Student: The target is a bacterial 2,3-bisphosphoglycerate-dependent phosphoglycerate mutase, an enzyme of glycolysis.

Target sequence: MDEALWQKIRQAAEESIKDPGKHKKELPKAEPASGQNFVVVFRHGESEDNVNRIFSGWRDSPLTARGRDQARVLAPKLKALKIDLAVTSDLVRSKETARLALEQVPGVRFEEDWRIKERNYGDLMGKSKEDAMRMDPEKAVLWRRGYDVPPPNGESIQMVEERVWPFLDELVARIKRERINVALSLHGNSMRAVRRYFEKMDIVEELTHENPLGTDYALYVID

Starting minibinder, 89 residues: MKSSSEELDLFLDFLSDFKDYLKENNVDIDNLDDVKDAYKDFRKEYGGDYSPLDYKKLLKFYLFFGRDDDVSDEISKYLSLILRVIFLR

Computed backbone of the complex, before any changes:
């Protein structure tokens, strides 16, 4: 990984430590004008792997009771949005979060797309974060926090973008053609890729921002 | 000479003991001055081998374990408290 990029990542971490309130900001919410369509995005609620500090990736870890409660916090926030379609990954935590978060929105259709799955963590899947750090402390940091360094048999953040962004291009075209509003039920790293696409983040911001588990949403207007 | 794995385990033990100390003494972890005072008292009583004065190593642990504070991740939570109390005040 580029040393200049790494130094910026370290600096962002130090700023976060000094002022933790700064990264508790609400996610960005554009205000659609009459007749504008939008995309709403949110991260799934807490899963069992989150509680156990496990690299989930493509493991089908279910929501905890708290994870379901988080999605229900999101539901009243979404109820006034006229959402026509929800797209989830095929992982249960994504699907159940969307079902709960949208239960107060009438008439939502549901579709799945593999391209918005979580980052595949390869050989790290099922390992605790502590065990991964014990394996190789230097490589573990690069695997988890780098942009273009995949874990063995897994995906880098760059590779997640390479599958997510074509899906978003297709989705934006579909929204314009069908005049629909869409919700995306995402994972931690797939949400980073989606947010970078819409917000035009640089790589440092993509790697360092935080997304709450299942309690808030971002909204982007589609023109 | 301690390996990186042994040093991680010693740090995790230290962190767990500090967490328990804060809870046993009903320290308000949102009040950084109270945490700083508690840390000073905790350090006087801590009998383990670990010393968390290596900023580069603690920052590396922080970069790895994360800033994802919406997860029930006590390592990240208490590691950030230590970094603030020791190095950023």
């Amino acid at each position: 990984m580029d040393e200049a990029l790494w130094q910026k990542i370290r600096q962002a971490a130090e700023e976060s430590i000094k002022d933790p309130g700064k990264h508790k900001k609400e996610l960005p919410k554009a205000e659609p004008a009459s007749g504008q369509n939008f995309v709403v995005v949110f991260r799934h609620g807490e899963s069992e792997d989150n509680v156990n500090r496990i690299f989930s990736g493509w493991r089908d870890s279910p929501l905890t009771a708290r994870g379901r409660d988080q999605a229900r916090v999101l539901a009243p926030k979404l109820k006034a949005l006229k959402i026509d379609l929800a797209v989830t990954s095929d992982l249960v935590r994504s699907k159940e979060t969307a079902r709960l978060a949208l239960e107060q929105v009438p008439g939502v259709r549901f579709e799945e797309d593999w391209r918005i799955k979580e980052r595949n963590y390869g050989d790290l899947m099922g390992k605790s974060k502590e065990d991964a750090m014990r394996m190789d402390p230097e490589k573990a940091v690069l695997w988890r926090r780098g942009y273009d360094v995949p874990p063995p048999n897994g995906e880098s953040i760059q590779m997640v973008e390479e599958r997510v962004w074509p899906f978003l291009d297709e989705l934006v075209a579909r929204i314009k053609r069908e005049r629909i509003n869409v919700a995306l039920s995402l994972h931690g790293n797939s949400m980073r890729a989606v947010r970078r696409y819409f917000e035009k983040m640089d790589i440092v911001e993509e790697l360092t921002h935080e997304n709450p588990l299942g309690t808030d949403y971002a909204l982007y207007v589609i023109d | 000479m301690k390996s990186s794995s042994e040093e991680l385990d010693l740090f995790l033990d230290f962190l767990s003991d500090f967490k328990d100390y804060l809870k046993e003494n009903n320290v308000d972890i949102d009040n950084l001055d109270d945490v700083k005072d508690a840390y000073k008292d905790f350090r006087k009583e801590y009998g383990g081998d670990y010393s968390p004065l290596d900023y580069k190593k603690l920052l590396k642990f922080y970069l790895f374990f994360g800033r994802d504070d919406d997860v029930s991740d006590e390592i990240s939570k208490y590691l950030s408290l230590i970094l603030r109390v020791i190095f950023l005040r």

Where is the site?

Tutor: It spans the target's helix around Ala13 and Ile17, the helical stretch from Lys129 to Arg145, and loop residues such as Arg53 and Glu210. All structures and binding effects here come from computation, not from laboratory measurement.

Student: Take p.Phe64Tyr + p.Phe65Gln. Binder Phe64 packs against target Phe55, Lys129, Met133, Ala140, Val141 and Arg144, and Phe65 against Lys129 and Glu130. Both make backbone hydrogen bonds to Arg144, and Phe64 also to Arg145. Is this variant a weaker or stronger partner?

Tutor: Far weaker, by prediction, and the model cannot place it reliably. Added polarity may suit these greasy contacts poorly, though either substitution could be responsible.

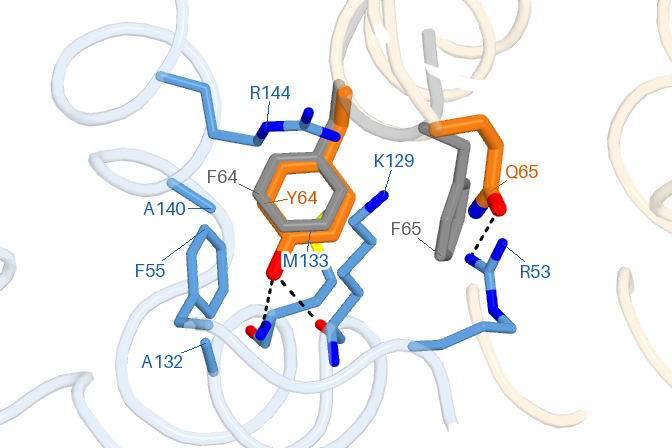
Binder p.Phe64Tyr + p.Phe65Gln near target Phe55, Met133 and Arg144, with old side chains gray, new ones orange and target residues blue. Throughout, dashed lines are the polar contacts of just the one model drawn; the discussion ignores those that don't recur across predictions.

Student: Binder Tyr55 packs against and hydrogen-bonds to target Glu14, while Asp70 grazes Arg66, Asn211 and Leu213. Does p.Tyr55His + p.Asp70Tyr push affinity up or down?

Tutor: Neither direction, the predictions suggest. His55 makes no lasting contact, while Tyr70 lies against target Glu210 through Leu213 and hydrogen-bonds to the His23 backbone. Loss and gain may cancel.

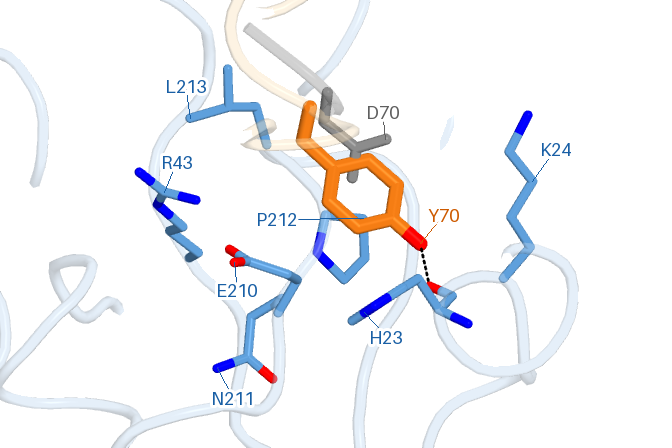
Binder p.Asp70Tyr with target His23, Glu210, Asn211, Pro212 and Leu213.

Student: Binder Ser5 only brushes target Arg134, and Phe65 rests on Lys129 and Glu130. What happens with p.Ser5Asp + p.Phe65Lys?

Tutor: Predicted binding gets much weaker, with no trustworthy pose. Lysine removes the ring and could put positive charge near target Lys129 and Arg144, although Asp5 may contribute too.

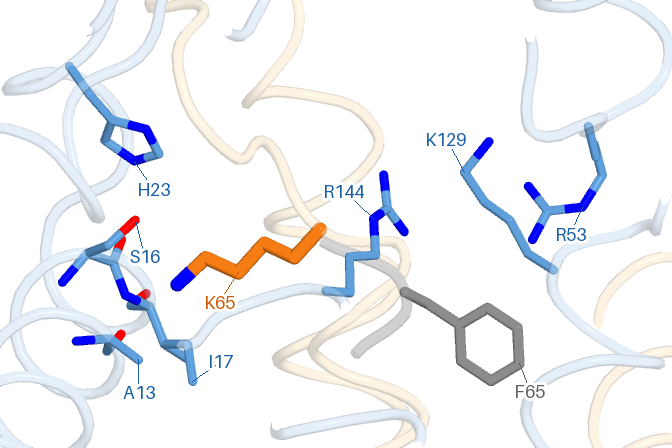
Binder p.Phe65Lys, overlaid on the earlier design's pose, with target Arg53, Lys129 and Arg144.

Student: Binder Ile75 touches target Arg53 and Glu130. Describe the predicted consequence of p.Ile75Val.

Tutor: None. Valine keeps the Arg53 contact and loses Glu130, so the extra carbon seems dispensable.

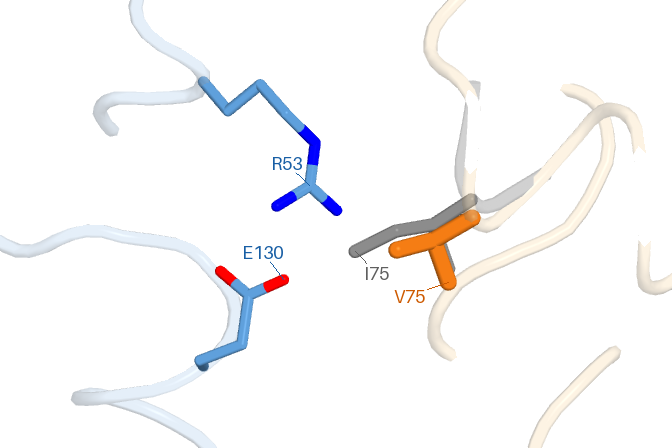
Binder p.Ile75Val with target Arg53 and Glu130.

Student: Binder Leu63 makes a backbone hydrogen bond to target Arg145, and Ser72 skims Glu46 and Arg66. Is p.Leu63Ile + p.Ser72Asn a weaker or stronger partner?

Tutor: Stronger, the model indicates, so it becomes the current lead. Ile63 keeps that bond and adds packing against target Arg10, Ala13 and Arg145, while binder Tyr62 gains a hydrogen bond to target Ser16. Asn72 remains peripheral. Isoleucine's branching may fit this surface better, but neither substitution is tested alone.

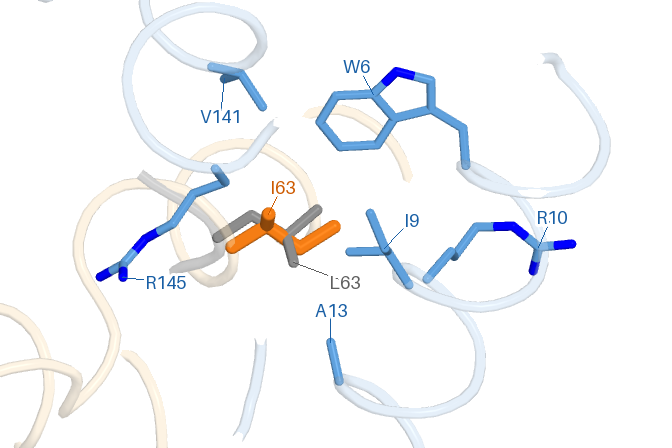
Binder p.Leu63Ile with target Arg10, Ala13 and Arg145.

Student: In the current lead, Lys60 leans on target Val141, and Gly66 hardly reaches Arg145. I'd welcome your opinion on whether p.Lys60Tyr + p.Gly66Ser moves affinity up or down.

Tutor: Neither, as modelled. Tyr60 packs against target Trp6, Met133 and Val141 and hydrogen-bonds to the Pro137 backbone, and Ser66 makes a backbone hydrogen bond to Arg145. Why these additions bring no benefit is unclear.

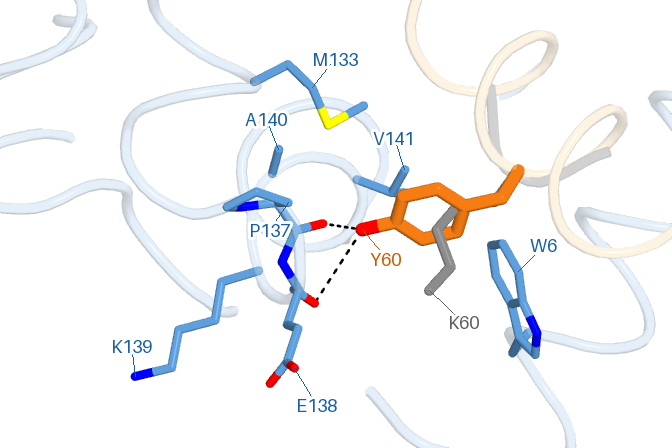
Binder p.Lys60Tyr with target Trp6, Met133, Pro137 and Val141.

Student: Binder Phe64 still occupies the pocket around target Phe55, Met133 and Val141, with Phe65 against Lys129 and Glu130. What if we go with p.Phe64Asp + p.Phe65Tyr?

Tutor: Computed binding weakens drastically, leaving no dependable pose. Aspartate is small and costly to strip of water, so it probably replaces the ring poorly. The effect of Tyr65 cannot be separated out.

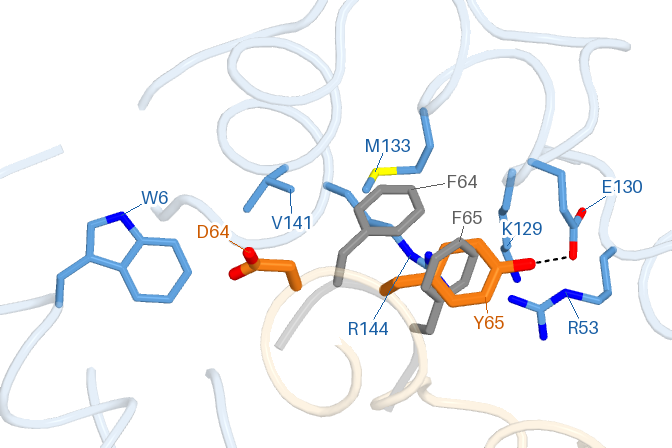
Binder p.Phe64Asp + p.Phe65Tyr with target Lys129, Met133, Val141 and Arg144.

Student: Binder Ser4 rests on target Pro137, and Arg67 forms a salt bridge with Glu210. What is the expected effect of p.Ser4Pro + p.Arg67Gly?

Tutor: None. Pro4 keeps the Pro137 contact, while Gly67 scarcely meets the target. Binder Gly66 and Asp68 gain backbone hydrogen bonds to target Arg145 and Arg43, respectively. These may compensate, or the salt bridge may be worth little.

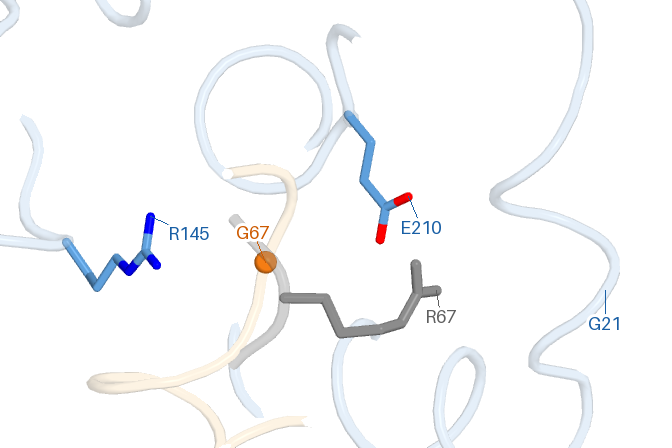
Binder p.Arg67Gly with target Arg145 and Glu210.

Student: Binder Phe61 contacts target Met133, and Arg84 lies against Ile17 and Pro20. Does p.Phe61Tyr + p.Arg84His make a weaker or stronger partner?

Tutor: A stronger one, by prediction, and this is now the current lead. Tyr61 retains Met133. His84 keeps its predecessor's contacts, adds target Lys18 and hydrogen-bonds to the Ile17 backbone. A compact polar ring may suit that helix end, though Tyr61 could share the credit.

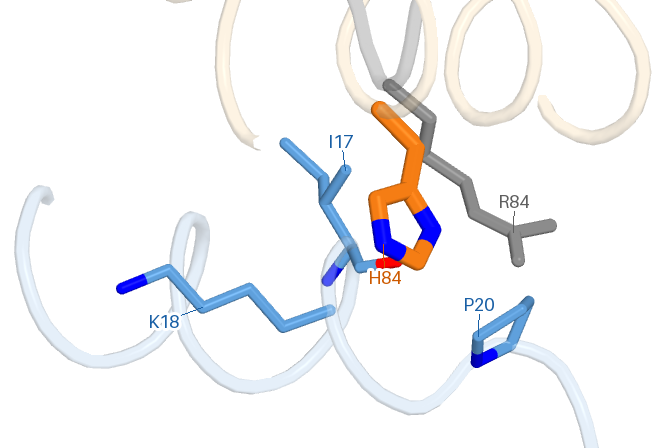
Binder p.Arg84His with target Ile17, Lys18 and Pro20.

Student: Binder Leu8 packs against target Met133 and Arg134, and Asp73 pairs with Arg53. Does p.Leu8Pro + p.Asp73Ser send affinity up or down?

Tutor: Down, in the model. Pro8 only grazes Arg134, Ser73 loses the salt bridge, and binder Ser4 leaves target Pro137. Proline may distort the binder's first helix, but the lost charge pair could also matter.

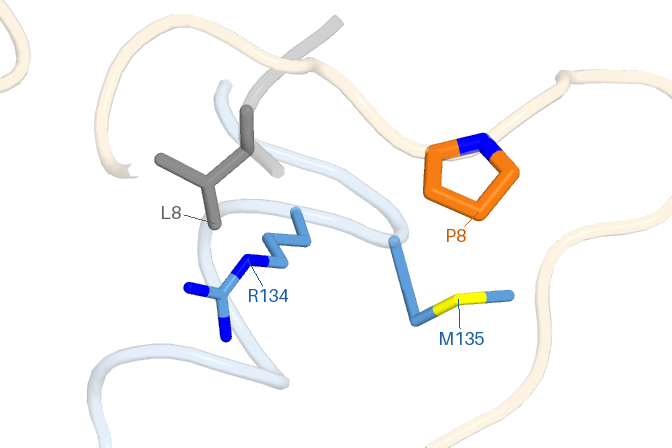
Binder p.Leu8Pro, with the old binder overlaid on the new pose, near target Arg134 and Met135.

Student: Binder Leu59 lies against target Arg10 and Glu14, while Asp68 has no stable contact. What happens with p.Leu59Gln + p.Asp68Glu?

Tutor: Binding is predicted to weaken. Gln59 keeps Arg10 but trades packing against Glu14 for a hydrogen bond, which may not repay the lost hydrophobic contact. Glu68 also brushes target Glu210, a like charge, so the cause is uncertain.

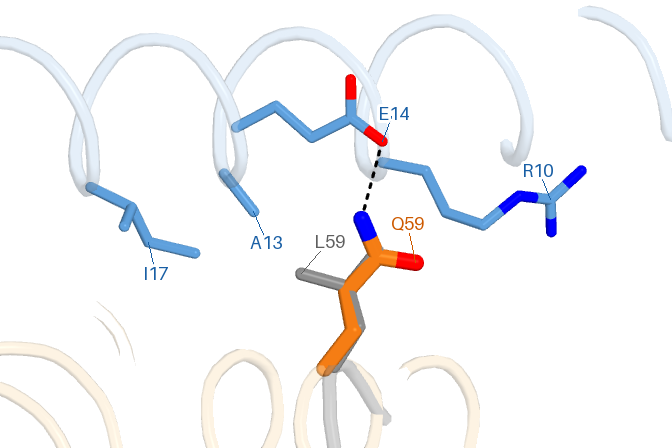
Binder p.Leu59Gln with target Arg10 and Glu14.

Student: Binder Ser5 is at the fringe by target Arg134, and Phe64 fills its pocket. A verdict on the modelled consequence of p.Ser5Asp + p.Phe64Asp?

Tutor: Decline, and a steep one. Asp5 stays at the fringe, while Asp64 retains only Met133 packing and the backbone bond to Arg144. The salt bridge from binder Lys60 to target Glu138 also disappears. An emptied pocket is the likeliest explanation, consistent with the other variants at 64, though none isolates that position.

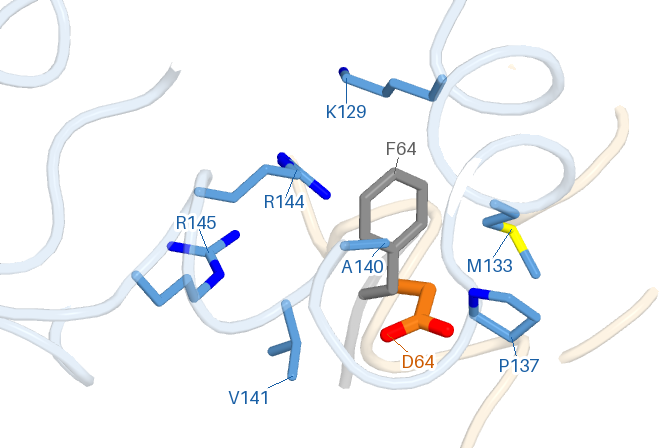
Binder p.Phe64Asp with target Met133, Ala140, Val141 and Arg144.

Student: Binder Tyr62 covers target Ala13 and Ile17 and hydrogen-bonds to Ser16, while Gly66 just reaches Arg145. Is p.Tyr62Met + p.Gly66His weaker or stronger?

Tutor: Much weaker, the prediction says. Met62 merely skims Ile17, although His66 hydrogen-bonds to target Glu210 and, through backbone, to Arg145. Losing tyrosine's ring and hydroxyl probably hurts. Serine is tolerated at 66, but bulkier histidine might not be.

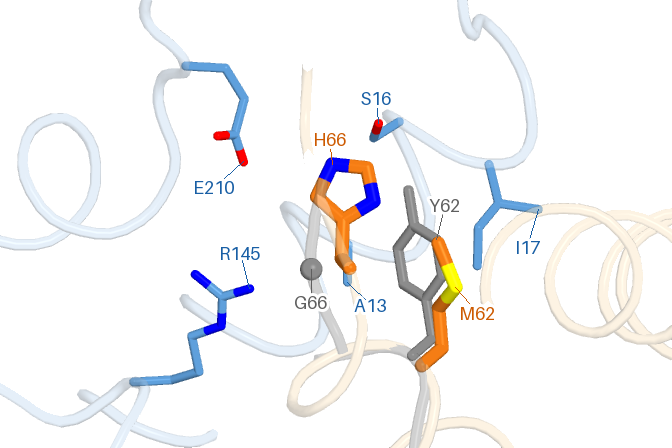
Binder p.Tyr62Met + p.Gly66His with target Ala13, Ser16, Ile17, Arg145 and Glu210.

Student: Binder Val71 has only glancing contact with target Arg66 and Leu213. Would p.Val71Asp push affinity up or down?

Tutor: Neither way, as computed. Asp71 stays at the edge of Arg66 without forming a salt bridge, so the opposite charges seem too loosely paired to help.

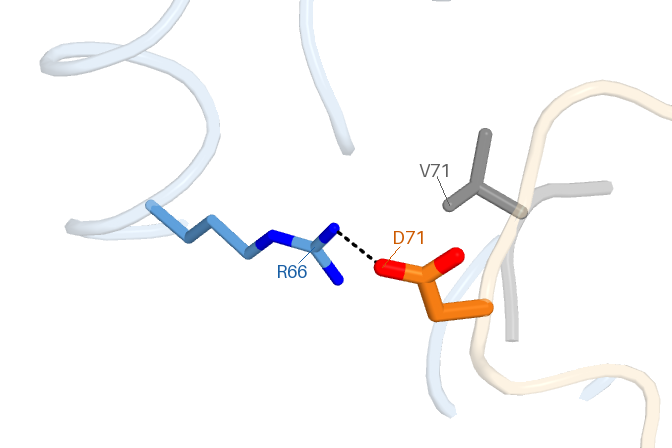
Binder p.Val71Asp, with the old binder overlaid on the new pose, near target Arg66.

Student: In the current lead, Arg67 rests against target Thr208. What happens to binding if we go with p.Arg67Phe?

Tutor: It is predicted to improve, making this the current lead. Phe67 keeps Thr208, adds target Ala12 and Ala13, and makes a backbone hydrogen bond to Arg192. The small alanines probably offer the ring a nonpolar surface. Since the glycine variant shows no gain, simply removing arginine seems insufficient.

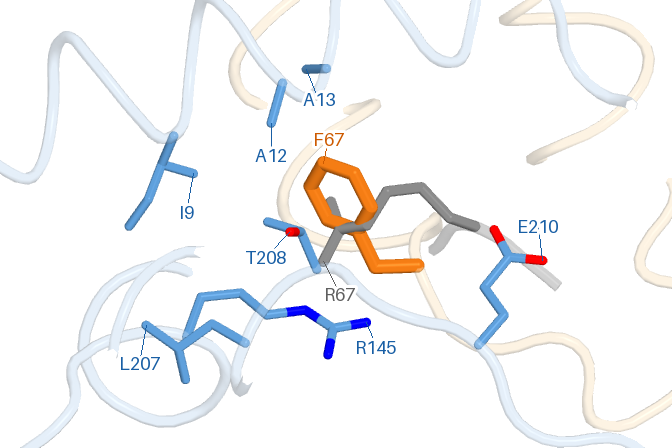
Binder p.Arg67Phe with target Ala12, Ala13 and Thr208.

Student: Binder Leu32, in the second helix, has no regular contact with the target. Sum up the predicted effect of p.Leu32Phe.

Tutor: None. Phe32 also stays clear of the target, which probably explains it.

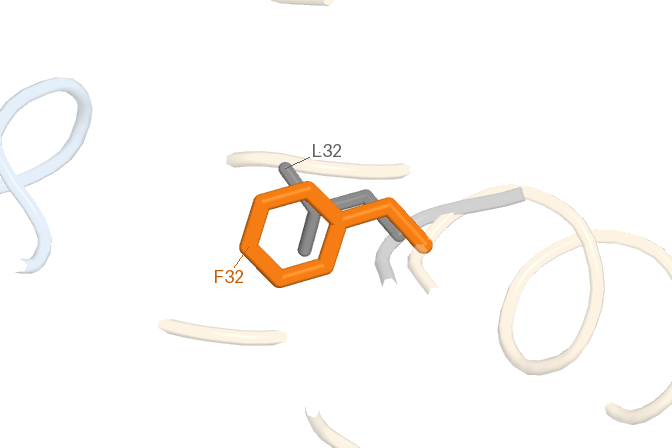
Binder p.Leu32Phe, with no target residue near enough to draw.

Student: The binder's own Arg43, like its Leu32, lacks a lasting target contact. Is p.Leu32Phe + p.Arg43Glu a weaker or stronger partner?

Tutor: Apparently neither, by prediction. Phe32 just brushes target Pro20, and Glu43 stays out of contact. Some contacts shift elsewhere, but this helix seems to matter little to the interface.

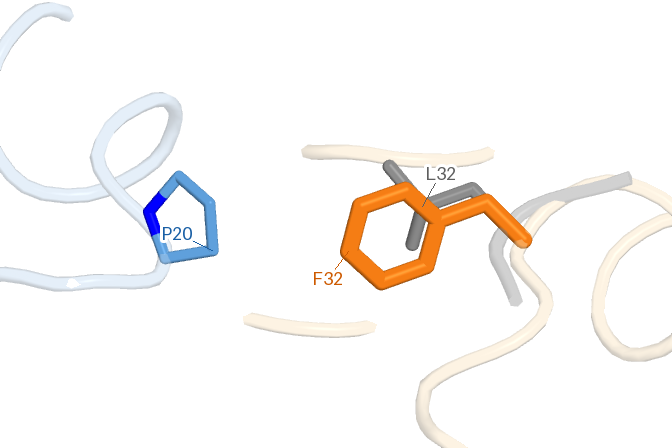
Binder p.Leu32Phe with target Pro20.

Student: Binder Phe67 sits on target Ala12, Ala13 and Thr208, with a backbone bond to Arg192. Does p.Phe67Lys move affinity up or down?

Tutor: Down, according to the model. Lys67 loses those contacts and only skims target Ser16, Arg145 and Glu210. Like arginine, it seems a poorer match than a ring for this patch.

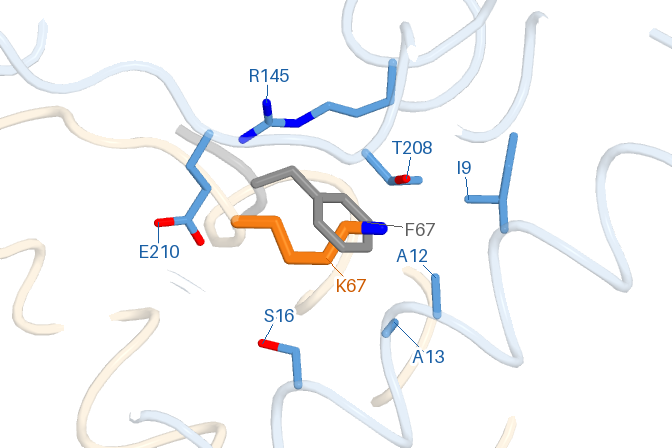
Binder p.Phe67Lys with target Ala12, Ala13, Ser16, Arg145, Thr208 and Glu210.

Student: Which design is best overall?

Tutor: The one carrying p.Phe61Tyr + p.Leu63Ile + p.Arg67Phe + p.Ser72Asn + p.Arg84His. It is predicted to bind far better than the start, with a confidently modelled interface.

Its sequence: MKSSSEELDLFLDFLSDFKDYLKENNVDIDNLDDVKDAYKDFRKEYGGDYSPLDYKKLLKYYIFFGFDDDVNDEISKYLSLILHVIFLR

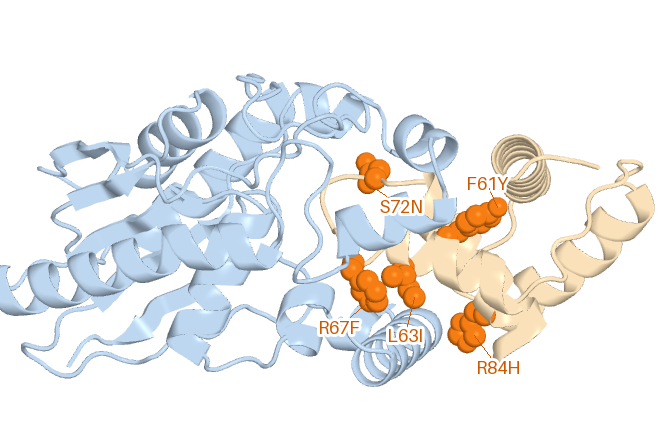
The whole final complex, with the target pale blue, the binder pale orange and side chains that differ from the start as orange spheres.

Student: So what does this target want from a binder?

Tutor: The predictions favor a hydrophobic, ring-rich stretch from the binder's third helix into the following loop. Phe64 fills the pocket around target Phe55, Met133 and Val141, with Phe65 beside it on Lys129. Tyr62, Ile63 and Phe67 gather around target Ala13, and backbone hydrogen bonds tie this stretch to Arg144, Arg145 and Arg192.

Around that core, the favored design has leucines at 8 and 59, tyrosine at 61, histidine at 84 against target Ile17, and Asp73 paired with target Arg53. Only position 67 has its benefit isolated, so the other preferences rest on paired substitutions.

The predictions argue against polar or charged replacements at 59, 64 and 65, losing the ring at 62 or 67, and proline at 8 combined with loss of Asp73. Binder positions 32, 43, 71 and 75 tolerate the substitutions tried, with no expected gain.